User: The target is a nuclear transport factor 2 family protein from Actinomycetospora.

Target sequence: MTVTVSTDHPNLVRLRGALEALAGGDVEPTVALMHPDVVMINDIGAGPWRELRGRDAVLGFWFAFGGFFAGTFGQEILAGWGFDDGVVLLVHERGEVNGAVFDNRAIYQALLGPDGRMTELRTMDMDRAGIETFWGCALARR

Starting minibinder: MNKEAVEEFVKQLKKHNVKNMSKKKAKKKVGKLQGKAVDKMLDKGVSVDEIQATLLQMGIKLFHYLR

Predicted structure:
């Protein structure tokens, strides 16, 4: 099995560009990149945010998640790798709710179908203990 | 899912004309509206799962409202 990995792979560049546009408030590059039947699987245990089916649900989740932080949520891509059929990102996520700090490193794994659109997105949290503490504090403080 | 909370959120988006705000201002206003909805649900003892489902539906409605 041979995997071509590149930090300037076209798929990485395209996904990075879409995420940068999204951070600036332009959703259309991200919408265009997602297959209508995309599935997102979040590493958050149980609950309605664990698995999201369809482009509307995935984009709705990003608005739902960001809204919880009252606009303080931000992301920084620390590293990325592109493949012919996917992209992997290491992302620093941060936000704040009433003094409680969300500070997490996450791995995003995007799988791309034959037309270059994302068919699956998986997230994996690296700083889980801090995330669990944050959710406990944030819900109590709101 | 708390349907009343979702309906009130959409009503507030329209009332405040969020669609015509700058993207920065809209992000701030939406965050405040969503936070108020979460606070009300927490005060009523609504489960975390129902709050999460409600926020998801609010996010979907927001996405369609802005497009």

Advisor: All structures and binding outcomes here are computed predictions, not measurements.

User: In the binder's third helix, His64 hydrogen-bonds to target Asp56. Does H64N lose or gain affinity relative to the starting design, our first reference?

Advisor: It loses predicted affinity. Asn64 hardly reaches Asp56, probably because it is too short to keep the hydrogen bond.

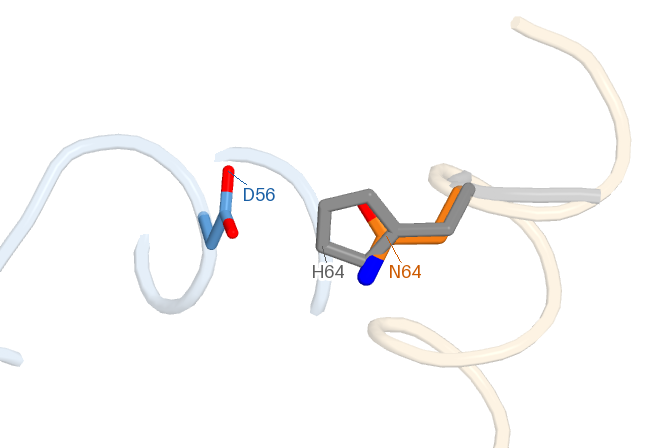
H64N beside target Asp56, with the old side chain gray, the new one orange and the target blue. Dashes in these pictures mark polar contacts in a single prediction; the text counts only contacts that most of the models share.

User: Leu55, in the same helix, rests against target Trp49. How does L55H affect recognition?

Advisor: Predicted recognition suffers badly, and no reliable binding arrangement emerges. Polar histidine is probably a poor substitute for leucine against that aromatic ring.

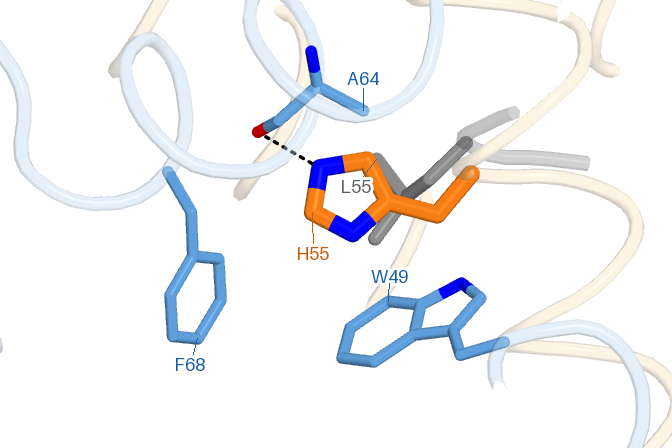
L55H with target Trp49, Ala64 and Phe68.

User: Lys27 in the binder's second helix touches target Gly71, and Ile60 in the third touches target Asp56 and Ala57. Does K27Q+I60D hurt or help binding?

Advisor: It hurts predicted binding greatly, leaving the binder's placement uncertain. Asp60 may be repelled by target Asp56, though the two changes cannot be judged separately.

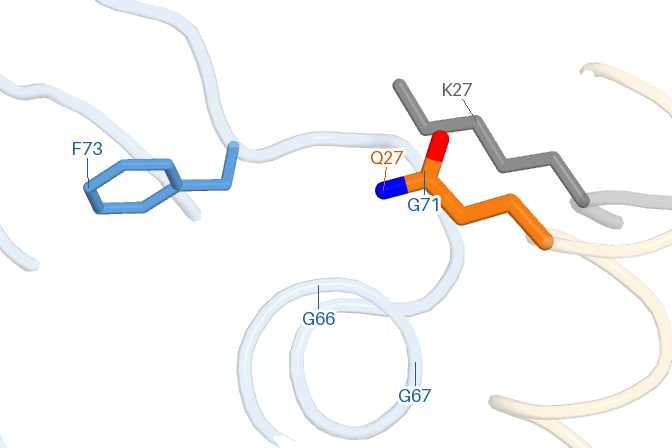
K27Q with target Gly66, Gly67, Gly71 and Phe73.

User: Gln34, in the second helix, lies against target Gly67 and hydrogen-bonds to its backbone. Does Q34L improve recognition?

Advisor: Yes, modelled recognition improves, and this variant becomes the reference. Leu34 stays against Gly67 without the hydrogen bond, joined by binder Val30. Binder Val48 loses contact with target Leu139, as does binder Phe63 with target Asp56. Nonpolar packing seems to suit the exposed glycine backbone better than an amide does.

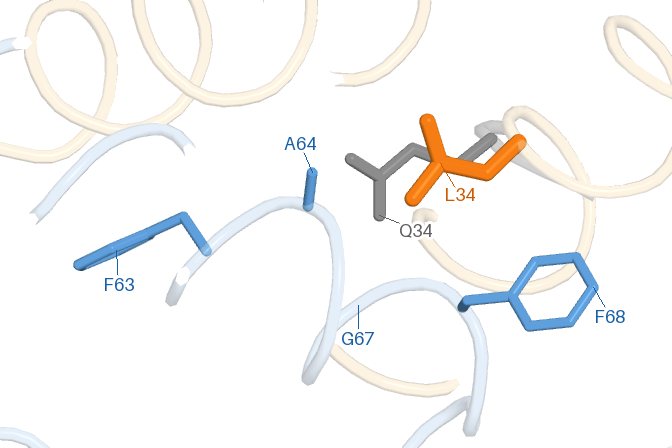
Q34L with target Phe63, Ala64, Gly67 and Phe68.

User: Gln52, in the third helix, touches target Pro48 and Trp49, with a backbone hydrogen bond to the latter. The binder's terminal Arg67 forms a salt bridge with target Glu28 and touches Val31. Q52F+R67Y would impair recognition: true?

Advisor: Not true; predicted recognition improves, and both changes enter the reference. Phe52 keeps the old contacts and adds target Ala46, Trp135 and Leu139. Tyr67 trades arginine's partners for target Val27 and Phe63, plus a hydrogen bond to the Gly25 backbone. Binder Leu34 also reaches target Phe68. Both rings plausibly suit these hydrophobic patches, but neither can be credited alone.

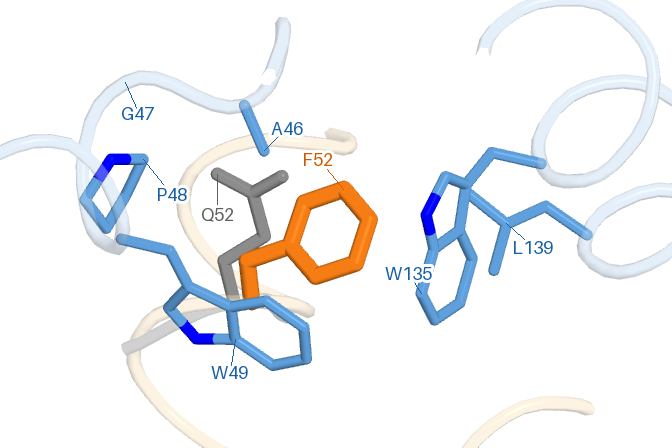
Q52F with target Ala46, Pro48, Trp49, Trp135 and Leu139.

User: Binder His64 still hydrogen-bonds to target Asp56. Does H64K lose or gain affinity?

Advisor: Neither, by prediction, so His64 stays. Lys64 forms a salt bridge with Asp56, apparently an even trade for the hydrogen bond.

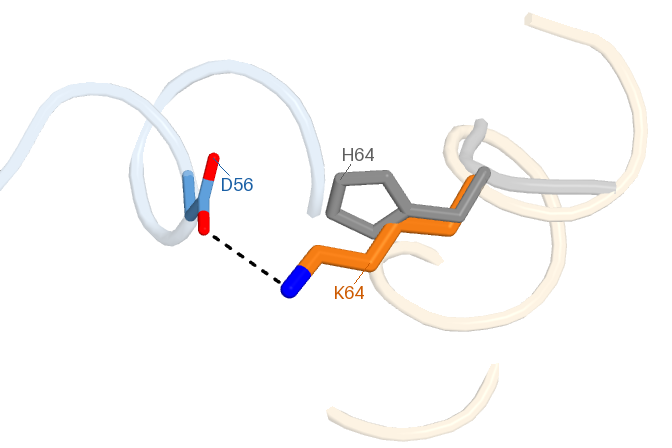
H64K beside target Asp56.

User: Gly31, in the second helix, grazes target Gly67 and Ala70. What does G31M do to recognition?

Advisor: Computed recognition suffers severely, with no dependable pose. The helix probably passes too close to the target here to fit methionine.

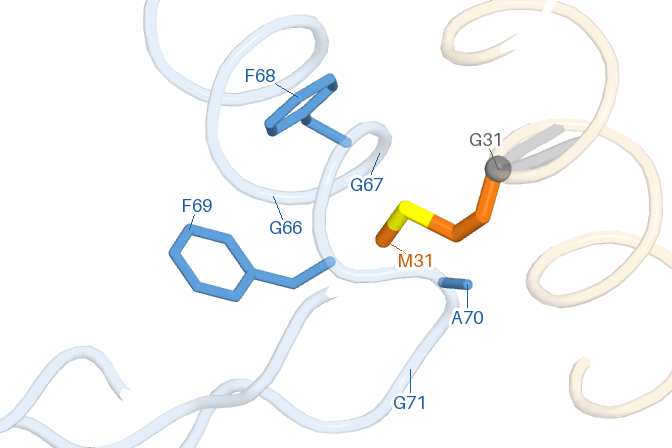
G31M laid onto the earlier design's pose, with target residues Gly66 through Gly71.

User: Gly35, in the second helix, has no stable target contact, while Val48, in the third, touches target Leu139. Say whether G35Y+V48M hurts or helps.

Advisor: It hurts predicted binding. Tyr35 meets target Phe68 and Val97 and hydrogen-bonds to the Phe68 backbone. Met48 keeps the Leu139 contact, but binder Leu42 loses it. Added bulk at either site may disturb existing packing.

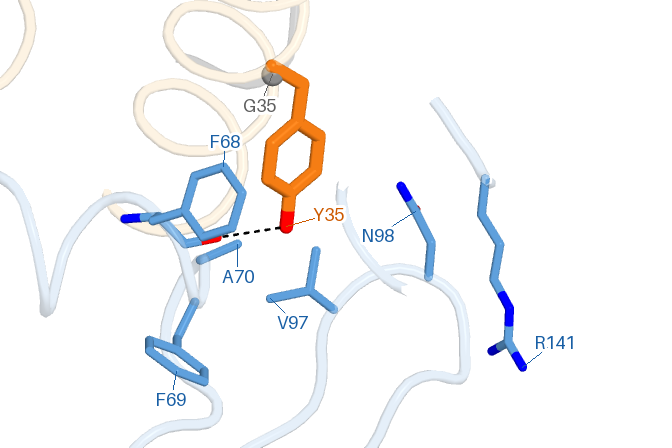
G35Y with target Phe68, Val97 and nearby residues.

User: Binder Leu34 sits against target Gly67 and Phe68. Does L34M confer better recognition?

Advisor: Yes, predicted recognition improves, making this the reference. Met34 keeps both partners, and binder Gly31 gains a backbone-to-backbone hydrogen bond with target Gly67. Flexible, unbranched methionine may let the helix settle closer.

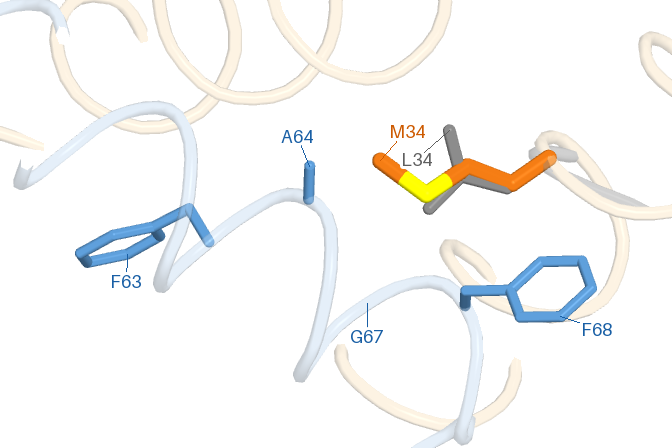
L34M with target Phe63, Ala64, Gly67 and Phe68.

User: Val38, in the second helix, contacts target Phe68. Is it true that V38W would impair recognition?

Advisor: True, modelled recognition is heavily impaired. Trp38 reaches target Leu139 and Arg142 as well as Phe68. However, binder Val30 and Gly31 lose their hold on target Gly67, and binder Met34 leaves Phe68. The large ring may wedge the helix away.

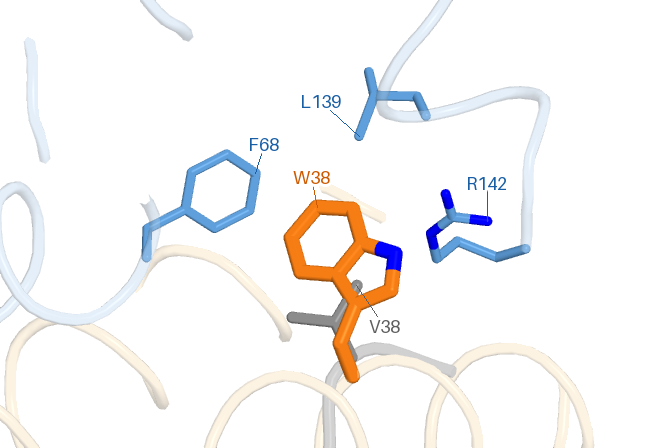
V38W with target Phe68, Leu139 and Arg142.

User: Binder Lys27 touches target Gly71, and binder Gly35 has no regular partner. Does K27F+G35W lose or gain affinity?

Advisor: Predicted affinity is about the same, so the reference stands. Phe27 meets target Phe63 and Gly66, while Trp35 meets target Phe68, Val97 and Leu139 and hydrogen-bonds to the Phe68 backbone. Binder Lys23 bonds to the target backbone at Leu22 and Ala23, and binder Phe52 reaches Phe68. The contacts lost with V38W disappear here too, perhaps cancelling these gains.

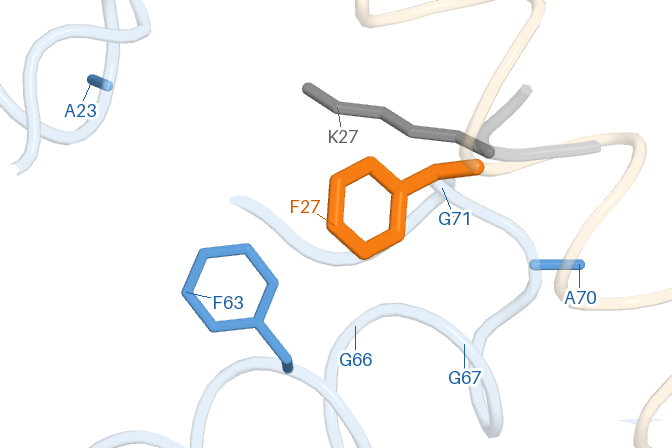
K27F with target Phe63, Gly66, Gly71 and nearby residues.

User: Asp49, in the third helix, lies against target Pro48. What is the effect of D49M on recognition?

Advisor: Predicted recognition suffers greatly. Met49 still touches Pro48, so the contacts do not explain the drop.

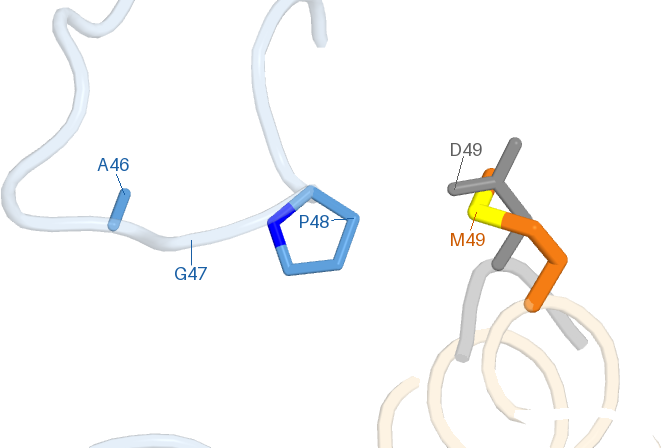
D49M with target Ala46, Gly47 and Pro48.

User: Binder Met34 rests on target Gly67 and Phe68. Does M34V hurt or help?

Advisor: It hurts computed binding sharply. Val34 keeps both partners, but target Gly67 loses its contact with binder Val30 and its hydrogen bond with binder Gly31. Short, beta-branched valine probably supports this close helical fit poorly.

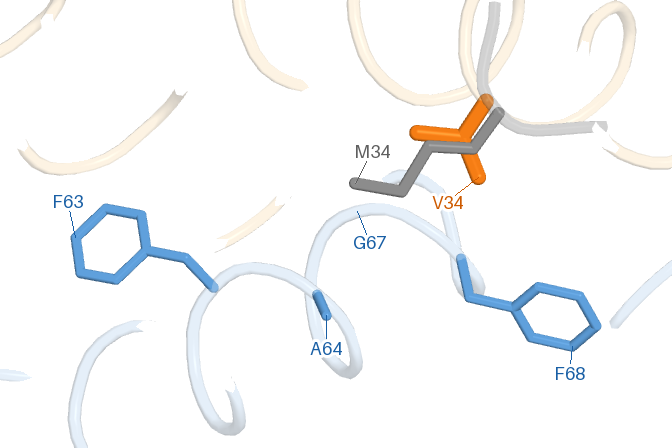
M34V with target Phe63, Ala64, Gly67 and Phe68.

User: Asp43, in the second helix, forms a salt bridge with target Arg141, and binder Leu55 touches target Trp49. Does D43W+L55Y improve recognition?

Advisor: No, predicted recognition is far worse. Trp43 finds no lasting partner, while Tyr55 touches target Trp49, Ala64 and Phe68. Binder Val30 and Gly31 again lose target Gly67, and Met34 loses Phe68. The missing salt bridge, crowding by tyrosine, or both could be responsible.

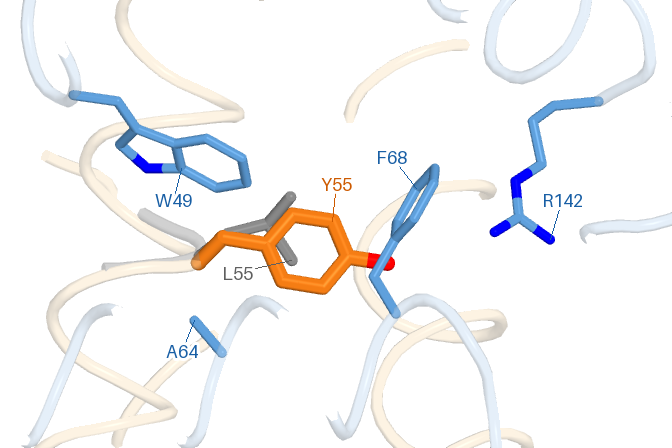
L55Y with target Trp49, Ala64, Phe68 and Arg142.

User: Asp39, in the second helix, has no persistent target contact in the reference. D39Q would impair recognition: true?

Advisor: Not true; modelled recognition holds steady, and the reference is kept. Gln39 touches target Arg142, a peripheral contact that seems to add little.

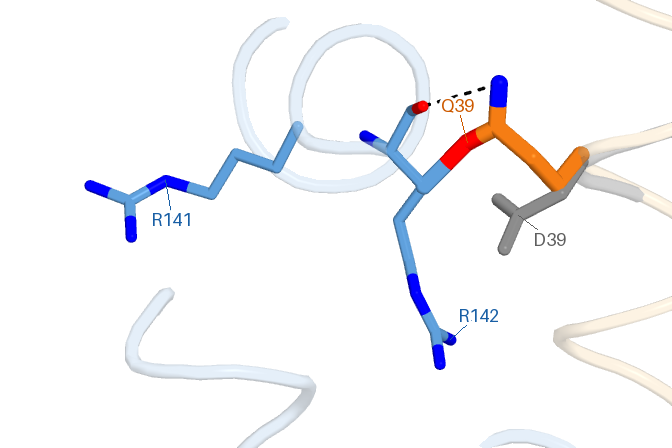
D39Q with target Arg141 and Arg142.

User: In the third helix, Gly59 skims target Gly60, Phe63 and Ala64, and binder Leu62 leans on that same Phe63. Does G59K+L62K lose or gain affinity?

Advisor: It shows a large predicted loss, and no trustworthy complex emerges. Lysine may not fit at position 59, or its charge may be unwelcome against the target's ring; either change could be the cause.

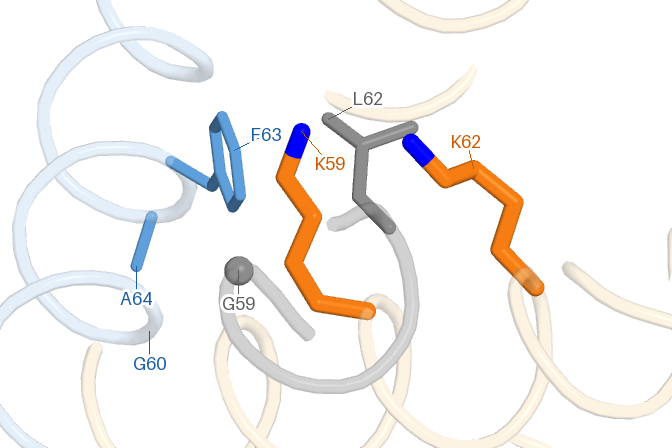
G59K+L62K with target Gly60, Phe63 and Ala64.

User: Binder Lys27 still touches target Gly71. How does K27L affect recognition?

Advisor: Predicted recognition looks essentially the same, so Lys27 stays. Leu27 also touches Gly71, suggesting that this contact needs no charge. Binder Asp39 picks up target Arg142, while binder Asp43 loses its salt bridge with target Arg141.

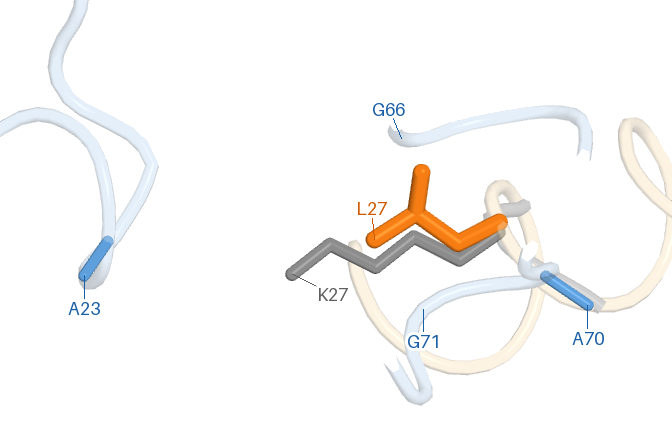
K27L with target Ala23, Gly66, Ala70 and Gly71.

User: Which design is best overall, and what does this target want from a binder?

Advisor: The best carries Q34M+Q52F+R67Y. Its predicted binding is far better than the starting design's, and its interface is modelled with confidence.

Final sequence: MNKEAVEEFVKQLKKHNVKNMSKKKAKKKVGKLMGKAVDKMLDKGVSVDEIFATLLQMGIKLFHYLY

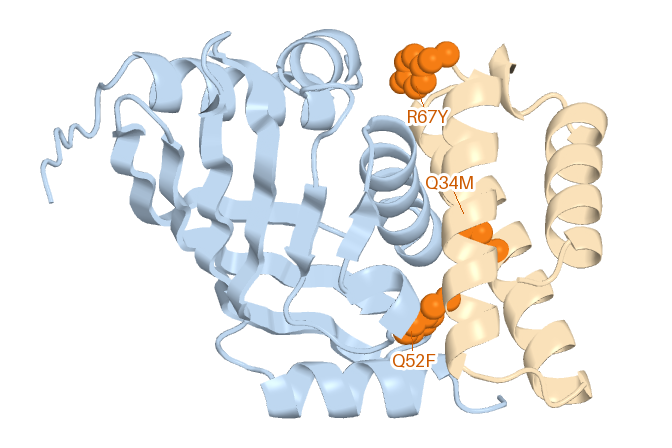
The final complex, with the target pale blue, the binder pale orange and side chains differing from the start as orange spheres.

The predictions favor two closely fitting helices with a mostly hydrophobic face. Binder position 34 does best with methionine against target Gly67 and Phe68, followed by leucine. Phe52 and Tyr67 are favored as a pair, the first beside target Trp49 and Trp135, the second beside target Val27 and Phe63. Position 64 prefers a side chain that can bond to target Asp56, either histidine or lysine.

They also favor keeping binder Gly31, Val38, Leu55 and, for unclear reasons, Asp49. The case for keeping Asp43, Gly59, Ile60 and Leu62 rests only on paired changes, while positions 27 and 39 look more tolerant.

The predictions argue against bulk at binder positions 31 and 38, valine at 34, and polar or charged replacements on the hydrophobic face. Extra contacts do not appear to help when they cost the close fit around target Gly67.